The target is an AraC-type arabinose-binding/dimerisation domain-containing protein from Actinomycetes: MPGVPQGHGEEPMPAPLCDVDALATASATGVLWKLTESGRQLDANLVRLGPGHHIAPHAEPDLDVLVLVVSGAGTLGAGVEGEPLPLAAGSLFWLPHGSTRSITAGDDGLAYLTVHRRRPGMRIGRAS

The starting binder is an antibody Fv: VH: QVQLQQSGPRLVRPSQTLSLTCAISGDSVSSNAGPWSWIRQSPSRGLEWLGRTLTALSVINDYAVSVKSRITVNPDTSRNQFTLQLNSVTPEDTALYYCARKLLIFLSSSIVFGYWGQGTLVTVSS VL: QSALTQPASVSGSPGQSITISCTGTSSDVGDLKSLSWYQQHPDKAPKVLLYEVSKRLSGVSSRFSGSKSGNTASLTISGLQAEDQADYHCSSRLSGPTVVFGGGTKLTVL

The predicted pose of the binder on its target:
Amino acid sequence: MPGVPQGHGEEPMPAPLCDVDALATASATGVLWKLTESGRQLDANLVRLGPGHHIAPHAEPDLDVLVLVVSGAGTLGAGVEGEPLPLAAGSLFWLPHGSTRSITAGDDGLAYLTVHRRRPGMRIGRAS
Amino acid sequence: QVQLQQSGPRLVRPSQTLSLTCAISGDSVSSNAGPWSWIRQSPSRGLEWLGRTLTALSVINDYAVSVKSRITVNPDTSRNQFTLQLNSVTPEDTALYYCARKLLIFLSSSIVFGYWGQGTLVTVSS
Amino acid sequence: QSALTQPASVSGSPGQSITISCTGTSSDVGDLKSLSWYQQHPDKAPKVLLYEVSKRLSGVSSRFSGSKSGNTASLTISGLQAEDQADYHCSSRLSGPTVVFGGGTKLTVL
Repeated sequence: MPGVPQGHGEEPMPAPLCDVDALATASATGVLWKLTESGRQLDANLVRLGPGHHIAPHAEPDLDVLVLVVSGAGTLGAGVEGEPLPLAAGSLFWLPHGSTRSITAGDDGLAYLTVHRRRPGMRIGRAS
Repeated sequence: QVQLQQSGPRLVRPSQTLSLTCAISGDSVSSNAGPWSWIRQSPSRGLEWLGRTLTALSVINDYAVSVKSRITVNPDTSRNQFTLQLNSVTPEDTALYYCARKLLIFLSSSIVFGYWGQGTLVTVSS
Repeated sequence: QSALTQPASVSGSPGQSITISCTGTSSDVGDLKSLSWYQQHPDKAPKVLLYEVSKRLSGVSSRFSGSKSGNTASLTISGLQAEDQADYHCSSRLSGPTVVFGGGTKLTVL
């Protein structure tokens, strides 16, 4: 393959997005990466929580969310009574819209990827 | 194909700053494909990872504890390169310096460097 | 004082098999699940052979194999050839983004 660029690059093509391991094990915390491709139908975020960090119970009323634990450990709390679920690398969780959840990072922190549909923009003059 | 080309002075006096540049072709320093690293090699310590830079929502740098107080790694998007600065050098910083890029291996716990510069032997001597 | 210890040298004759060891000397390297091996010829940069103990990168000969037992990983080179004469380094990630290398092993092919 020649190294010459092909045409003007507005065409969507499969491409590497990020090195998830490098981000999940970085010294920084918070939202470290998010999907920003124009025209995307999905949103995704890579989040790293420091040791013991707690995300308070919350719900997402409109979006189903997939959560993949990339590294570290922690617990996922449901809004109803019950035992917190363990979070470990490779765990994939389904968080249906309207469900309440909380996240507590373990002693080594926790990194996870969330994926959900892109939020609809503001609607203009539309019924339902 | 990714290629890494190094440049910089080969002789640095003690207490000064060692500065090296790694120019990238076939990829972008702001690429989402992997972090850009500096590794050095000496007879007494062998191969030694020094640090890395990666670009995400912001530039994120991570450094080895042994040099953390003296090292800076910076990307330069306009020239498609990244640099190493190591302050306050001593003769113990004499080494063959490499820039390298990590291979992207999905959900692997290994960190492996598949692309390397040609190496720059830097001597710290008065 | 490296967290990974290798013998300084090994030797073998063409056609033989040889093994190079890499022993974790601290809890920081854990169970060596991330252990990798590099080959380095004189005046060249290291080249990855194996990652995750035993996984070969594309293009690496099946003569190179890896294993581990306890806190010791091993690189085995079967059917030794003259061009296998090189330095061999093991490497492991520590916690987070940090990487450690063993001291290296010089392989001489007699």

Heavy- and light-chain residues carry the prefixes H: and L:, and target residues carry none. Numbering runs sequentially along each chain, following no antibody scheme. All structures and outcomes here are computed, not measured.

The site runs from a loop at P16–D19, through a short helix bearing D21, A22, L23 and T25, along another loop and into the strand L32–K34, with R48 and D108 nearby. Initially, H:K102 and L:R93 form salt bridges with D19 and D21 respectively, H:R52 and H:L54 meet the helix, and H:L57 lies along the strand. Each round modifies the best design so far, the incumbent.

After H:N32->M + H:K102->H + H:L107->V + L:R93->Q, does binding go down? Yes, predicted binding falls steeply, and the variant has no reliable pose. Glutamine and a mostly neutral histidine are poor replacements for the cations facing D19 and D21. Lost salt bridges are a plausible cause, though H:N32, which rests against P16 and L17, changes too.

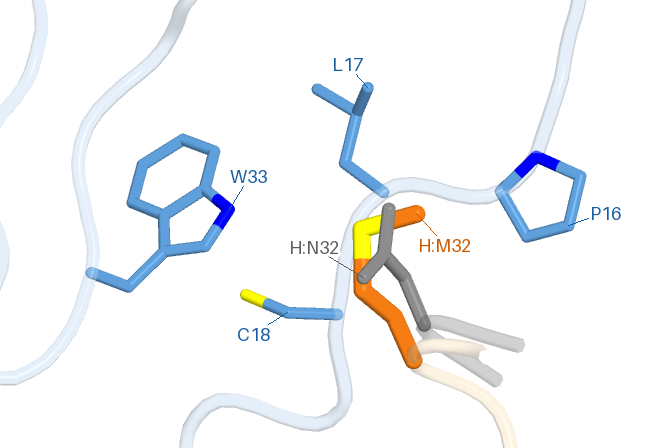
H:N32->M near P16, L17, C18 and W33, with the old side chain gray, the new one orange and target residues blue. The close-ups each come from a single predicted structure, whose polar contacts are dashed; the text follows the consensus of the predictions, so the two can differ.

Would H:N32->Y + H:R52->F + H:L57->Y + L:P97->D be preferred over the incumbent? No, the incumbent is predicted to bind far better. Phenylalanine cannot reproduce the hydrogen bond from H:R52 to the A22 backbone, and tyrosine may be too bulky where H:L57 fits against V31–K34. With the variant's placement uncertain, both explanations are inferences.

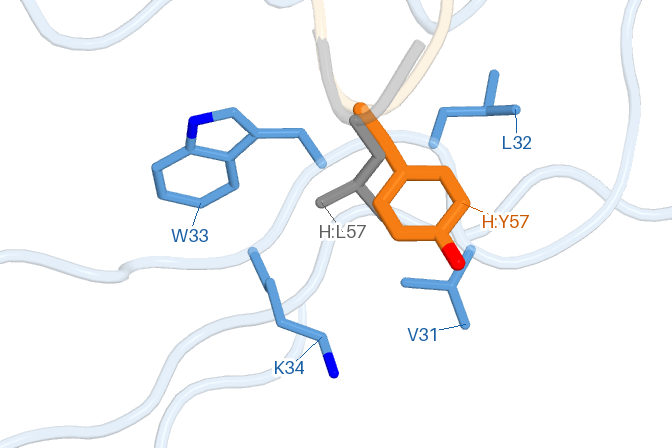
H:L57->Y beside V31–K34, overlaid on the earlier pose.

Is H:S58->R + H:I111->A + L:G96->K + L:P97->A likely to strengthen binding? Yes, predicted binding improves, and this becomes the incumbent. H:R58 hydrogen-bonds to the T29 backbone, where serine had no lasting contact. L:K96 rests on T25 and bonds to the D108 backbone, despite the like charge of R48 nearby. H:A111 gives up a faint touch on D21, while L:A97 grazes T25 as proline did. The hydrogen bond to T25 passes from L:R93 to H:R52. Longer side chains reaching the target's backbone may help, but no substitution is tested alone.

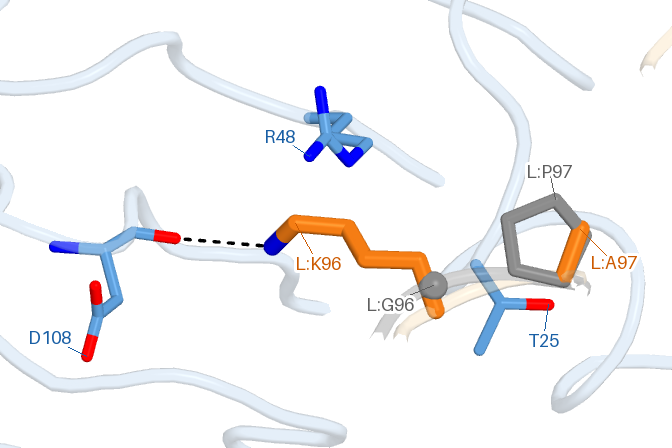
L:G96->K + L:P97->A with T25, R48 and D108.

How would you characterise the outcome of H:P35->A + H:L104->D? Modelled binding improves, and both substitutions are kept. Alanine loosens the contact with A22, while aspartate loses leucine's contact with P16 and sets a negative charge against D19. Neither change explains a gain. The benefit may lie with neighbours: H:A33 now meets L23, H:K102 leans on D21, and H:N32 shifts from C18 to L17, although H:L54 leaves L23 and L:K96 leaves T25.

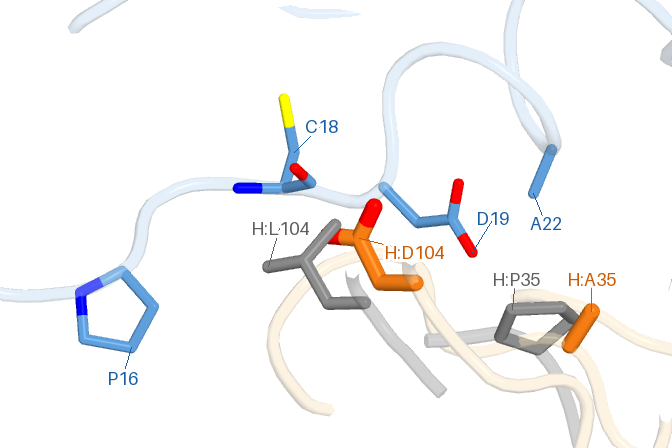
H:P35->A + H:L104->D with P16, C18, D19 and A22.

Does binding drop after H:I60->E + H:N61->A? Yes, the predicted drop is large, leaving no dependable pose. H:I60 sits against A26 and A28, a nonpolar patch that probably suits a carboxylate badly. H:N61 bonds to S27 through its backbone, which alanine could also do, though it might alter the loop's shape.

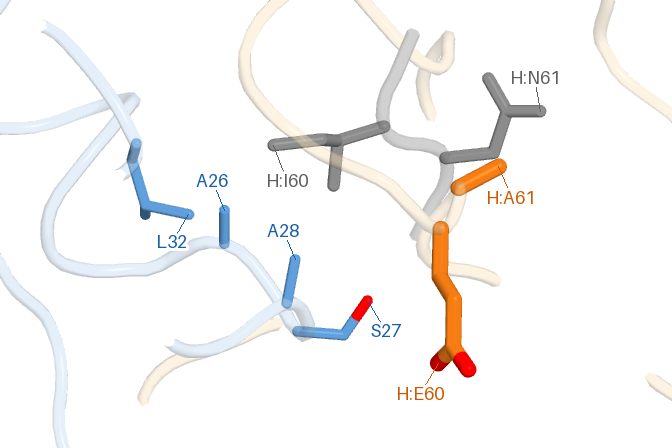
H:I60->E + H:N61->A near A26–A28 and L32, overlaid on the earlier pose.

Would H:N32->S + H:L54->D + H:D104->L + H:S108->D engage the target better than the incumbent? No, it is expected to bind far worse and cannot be placed with confidence. Aspartate replaces both the leucine covering A22 and a serine at the edge of D21, suggesting lost hydrophobic contact and charge repulsion. The round also changes H:N32, which lies on L17, and undoes part of the earlier successful pair.

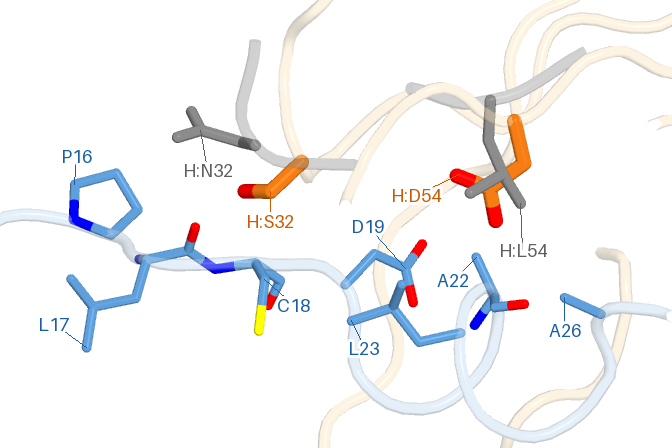
H:N32->S + H:L54->D near P16–D19, A22 and L23, overlaid on the earlier pose.

Is H:R52->L + H:L54->F likely to tighten binding? No, it is predicted to weaken it greatly, with no clear pose. Leucine cannot supply arginine's hydrogen bonds to T25 and the A22 backbone, and phenylalanine may crowd A22 where H:L54 fits. Either substitution could be responsible.

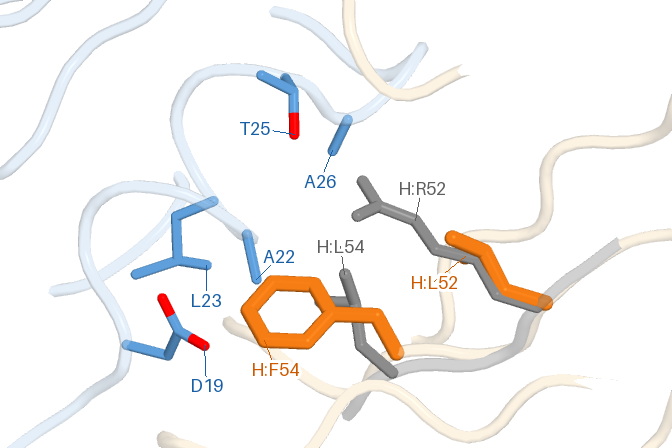
H:R52->L + H:L54->F near A22, L23 and T25, overlaid on the earlier pose.

What is the binding outcome of H:L103->F + L:R93->Y? Computed binding is severely impaired, and the complex is poorly defined. H:L103 only brushes D19, whereas L:R93 forms a salt bridge with D21 that tyrosine cannot make. This echoes the glutamine variant, although a ring at H:103 could also disturb its loop.

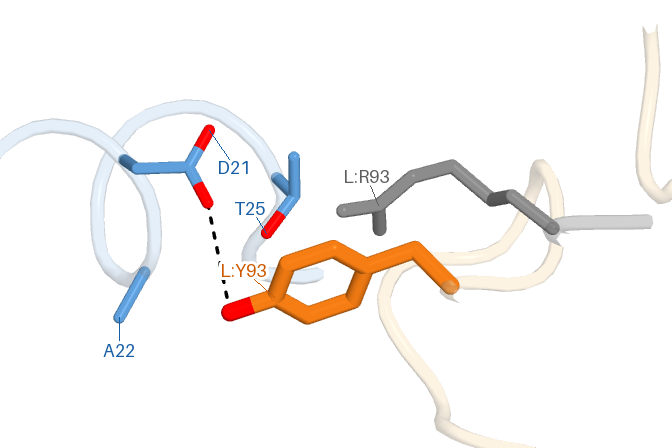
L:R93->Y with D21, A22 and T25.

After L:K96->G, does binding go down? No, it stays about level in the prediction, and the incumbent keeps its lysine. Glycine merely grazes T25, giving up the bond to D108 but also removing the positive charge near R48. These effects may cancel, or both may be small. The earlier gain therefore seems not to depend on this lysine.

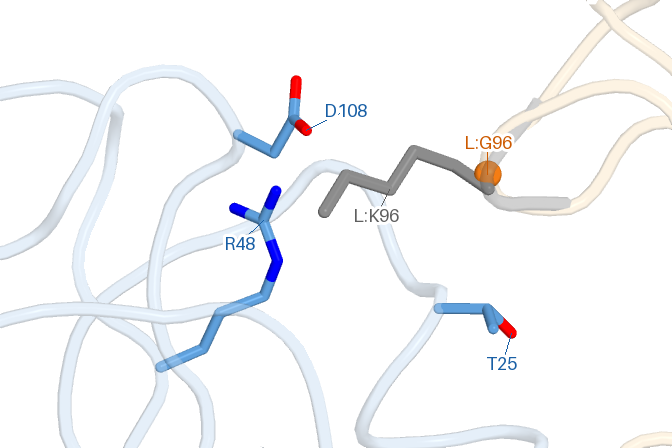
L:K96->G with T25, R48 and D108.

Would H:G34->R be preferred over the incumbent? Yes, it is predicted to bind better and is carried forward. Glycine makes no consistent contact, while arginine lightly touches P16 and D19. Elsewhere, H:A33 gains C18, H:L54 regains L23 and H:I60 reaches L32. The credit belongs to this substitution, perhaps through attraction to the acidic patch or closer seating of the loops.

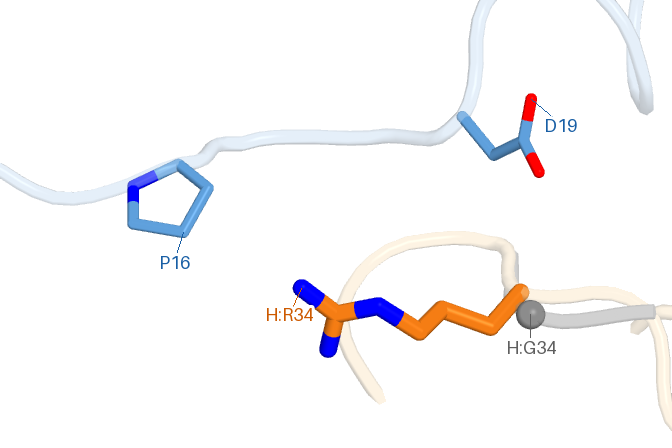
H:G34->R with P16 and D19.

Is H:L54->F + H:L57->Y + H:S108->H + L:K96->N likely to strengthen binding? No, much weaker binding is predicted, without a trustworthy pose. H:L54 covers A22 and L23, and H:L57 pairs its backbone with that of L32. Both aromatic replacements appear in earlier losing rounds, suggesting limited room, though neither is isolated.

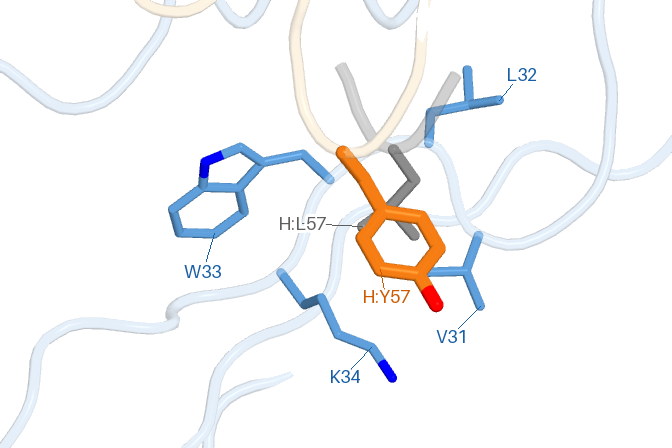
H:L57->Y with V31, L32, W33 and K34.

How would you describe binding after H:R34->M + H:L103->P + L:G30->R + L:K96->G? It is heavily impaired in the model, which finds no convincing arrangement. The helpful arginine near D19 disappears, but earlier designs hold a pose without it, and glycine at L:96 was tolerated alone. Proline may additionally distort the loop beside H:K102. L:G30 has no regular contact to lose.

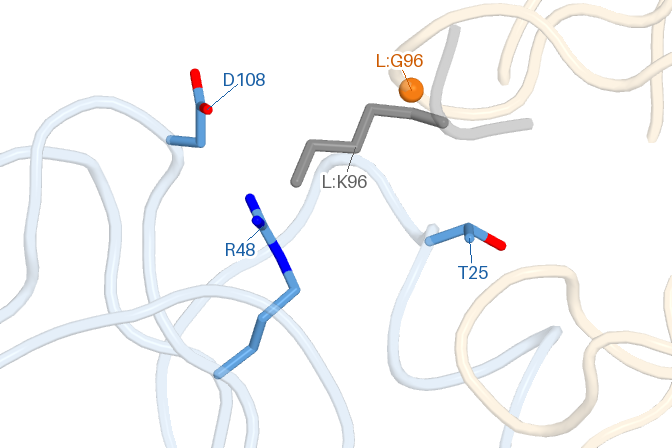
L:K96->G near T25, R48 and D108, overlaid on the earlier pose.

Does binding fall after H:S31->A + H:T55->I? No, it is predicted to stay about level, so the incumbent stands. Neither position steadily engages the target before or after. Contacts of H:A33 with C18, H:L54 with L23 and H:I60 with A26 lapse, apparently at little cost.

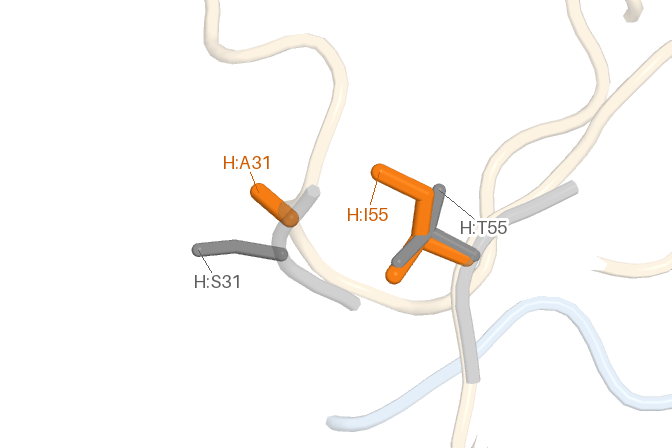
H:S31->A + H:T55->I, with no target residue close enough to draw.

Would H:L57->W + H:I60->M + L:K96->E + L:A97->N be favored over the incumbent? No, the incumbent's computed binding is far better, and the variant's position is unresolved. Tryptophan may overfill the space along V31–K34, consistent with the tyrosine variants. Flexible methionine may also fit A26, A28 and L32 less well than isoleucine, and glutamate replaces the lysine that bonds to D108.

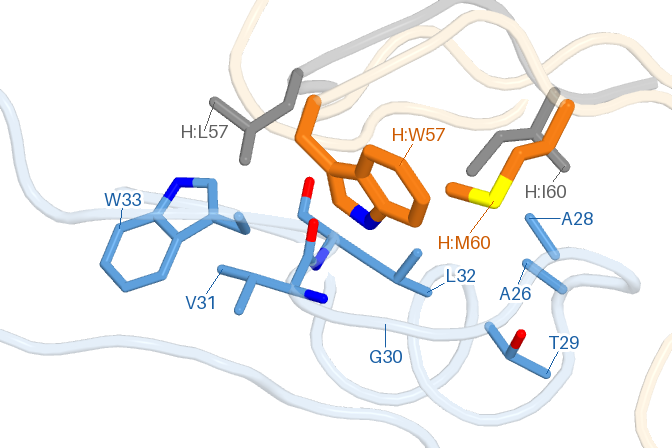
H:L57->W + H:I60->M near A26, A28 and V31–W33, overlaid on the earlier pose.

Is H:S31->A + L:L35->V likely to improve binding? No, it is predicted to be roughly neutral and is not adopted. Old and new side chains alike lack stable target contacts. H:A33 again loses C18 and H:L54 loses L23, which suggests that these contacts alone do not explain the benefit of H:R34.

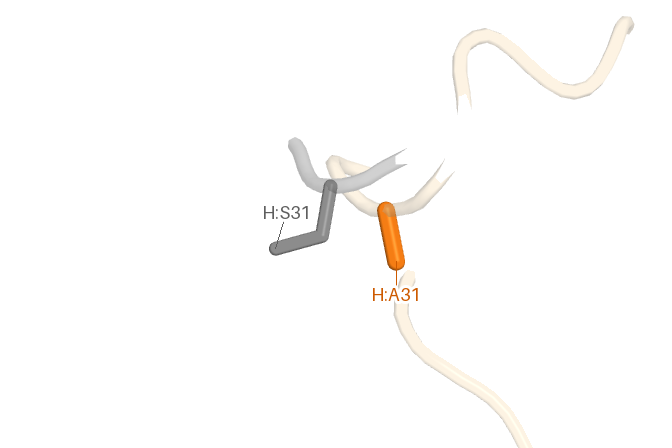
H:S31->A, with no target residue within drawing range.

What outcome follows L:G30->K + L:L35->V? Modelled binding is essentially unchanged, and the incumbent remains. Neither position gains or loses a contact. Since a cation is tolerated at L:30, arginine there becomes a less likely cause of the earlier loss.

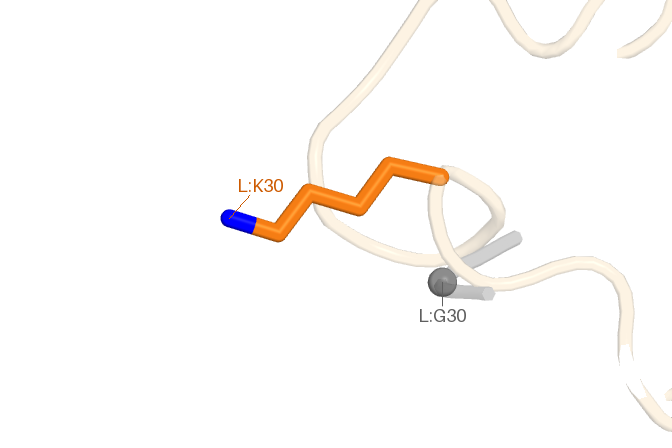
L:G30->K, with no target residue near enough to show.

After H:R52->S + H:N61->L + H:S108->R + L:R93->Y, does binding go down? Yes, predicted binding falls sharply, and no credible pose emerges. Serine is probably too short for the bonds H:R52 makes to A22 and T25, and tyrosine again cannot form the salt bridge with D21. A new arginine at H:108, near D21, does not rescue the combination.

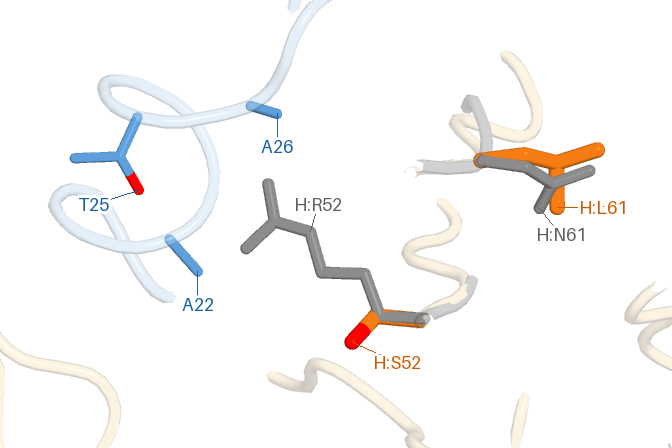
H:R52->S + H:N61->L with A22, T25 and A26.

The best design carries H:G34->R + H:P35->A + H:S58->R + H:L104->D + H:I111->A + L:G96->K + L:P97->A. It is predicted to bind far better than the start, with moderate confidence in its interface.

Its sequence is: VH: QVQLQQSGPRLVRPSQTLSLTCAISGDSVSSNARAWSWIRQSPSRGLEWLGRTLTALRVINDYAVSVKSRITVNPDTSRNQFTLQLNSVTPEDTALYYCARKLDIFLSSSAVFGYWGQGTLVTVSS VL: QSALTQPASVSGSPGQSITISCTGTSSDVGDLKSLSWYQQHPDKAPKVLLYEVSKRLSGVSSRFSGSKSGNTASLTISGLQAEDQADYHCSSRLSKATVVFGGGTKLTVL

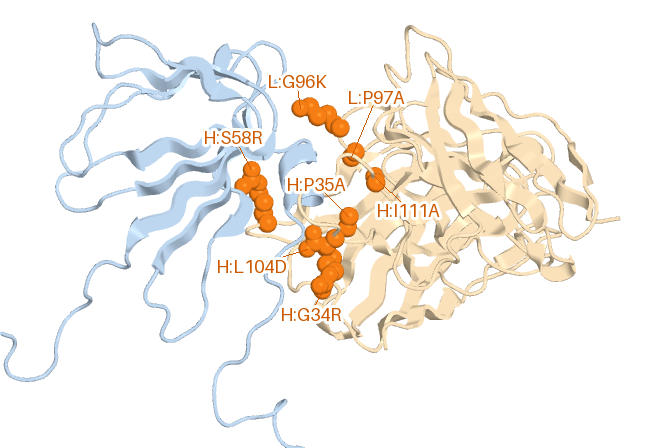
The final complex, with the target pale blue, the binder pale orange and side chains that differ from the start as orange spheres.

The predictions favor a binder that meets D19 and D21 with long positive side chains, at H:K102 and L:R93, with H:R34 close by. H:D104, which arrives together with H:A35, is an unexplained exception to that charge pattern. They favor arginine at H:52 to hydrogen-bond with the helix, and medium-sized aliphatic residues on the nonpolar surfaces: H:L54 on A22, H:L57 along V31–K34, and H:I60 on A26, A28 and L32. Hydrogen bonds from H:N32 to D19, H:R58 to T29, and H:N61 and H:D62 to S27 complete the interface, while L:96 accepts lysine or glycine.

The changes to avoid are aromatics at H:54 or H:57, acids at H:54 or H:60, and replacement of H:R52, H:K102, H:L103 or L:R93. Each of these warnings is inferred from rounds that combine several substitutions.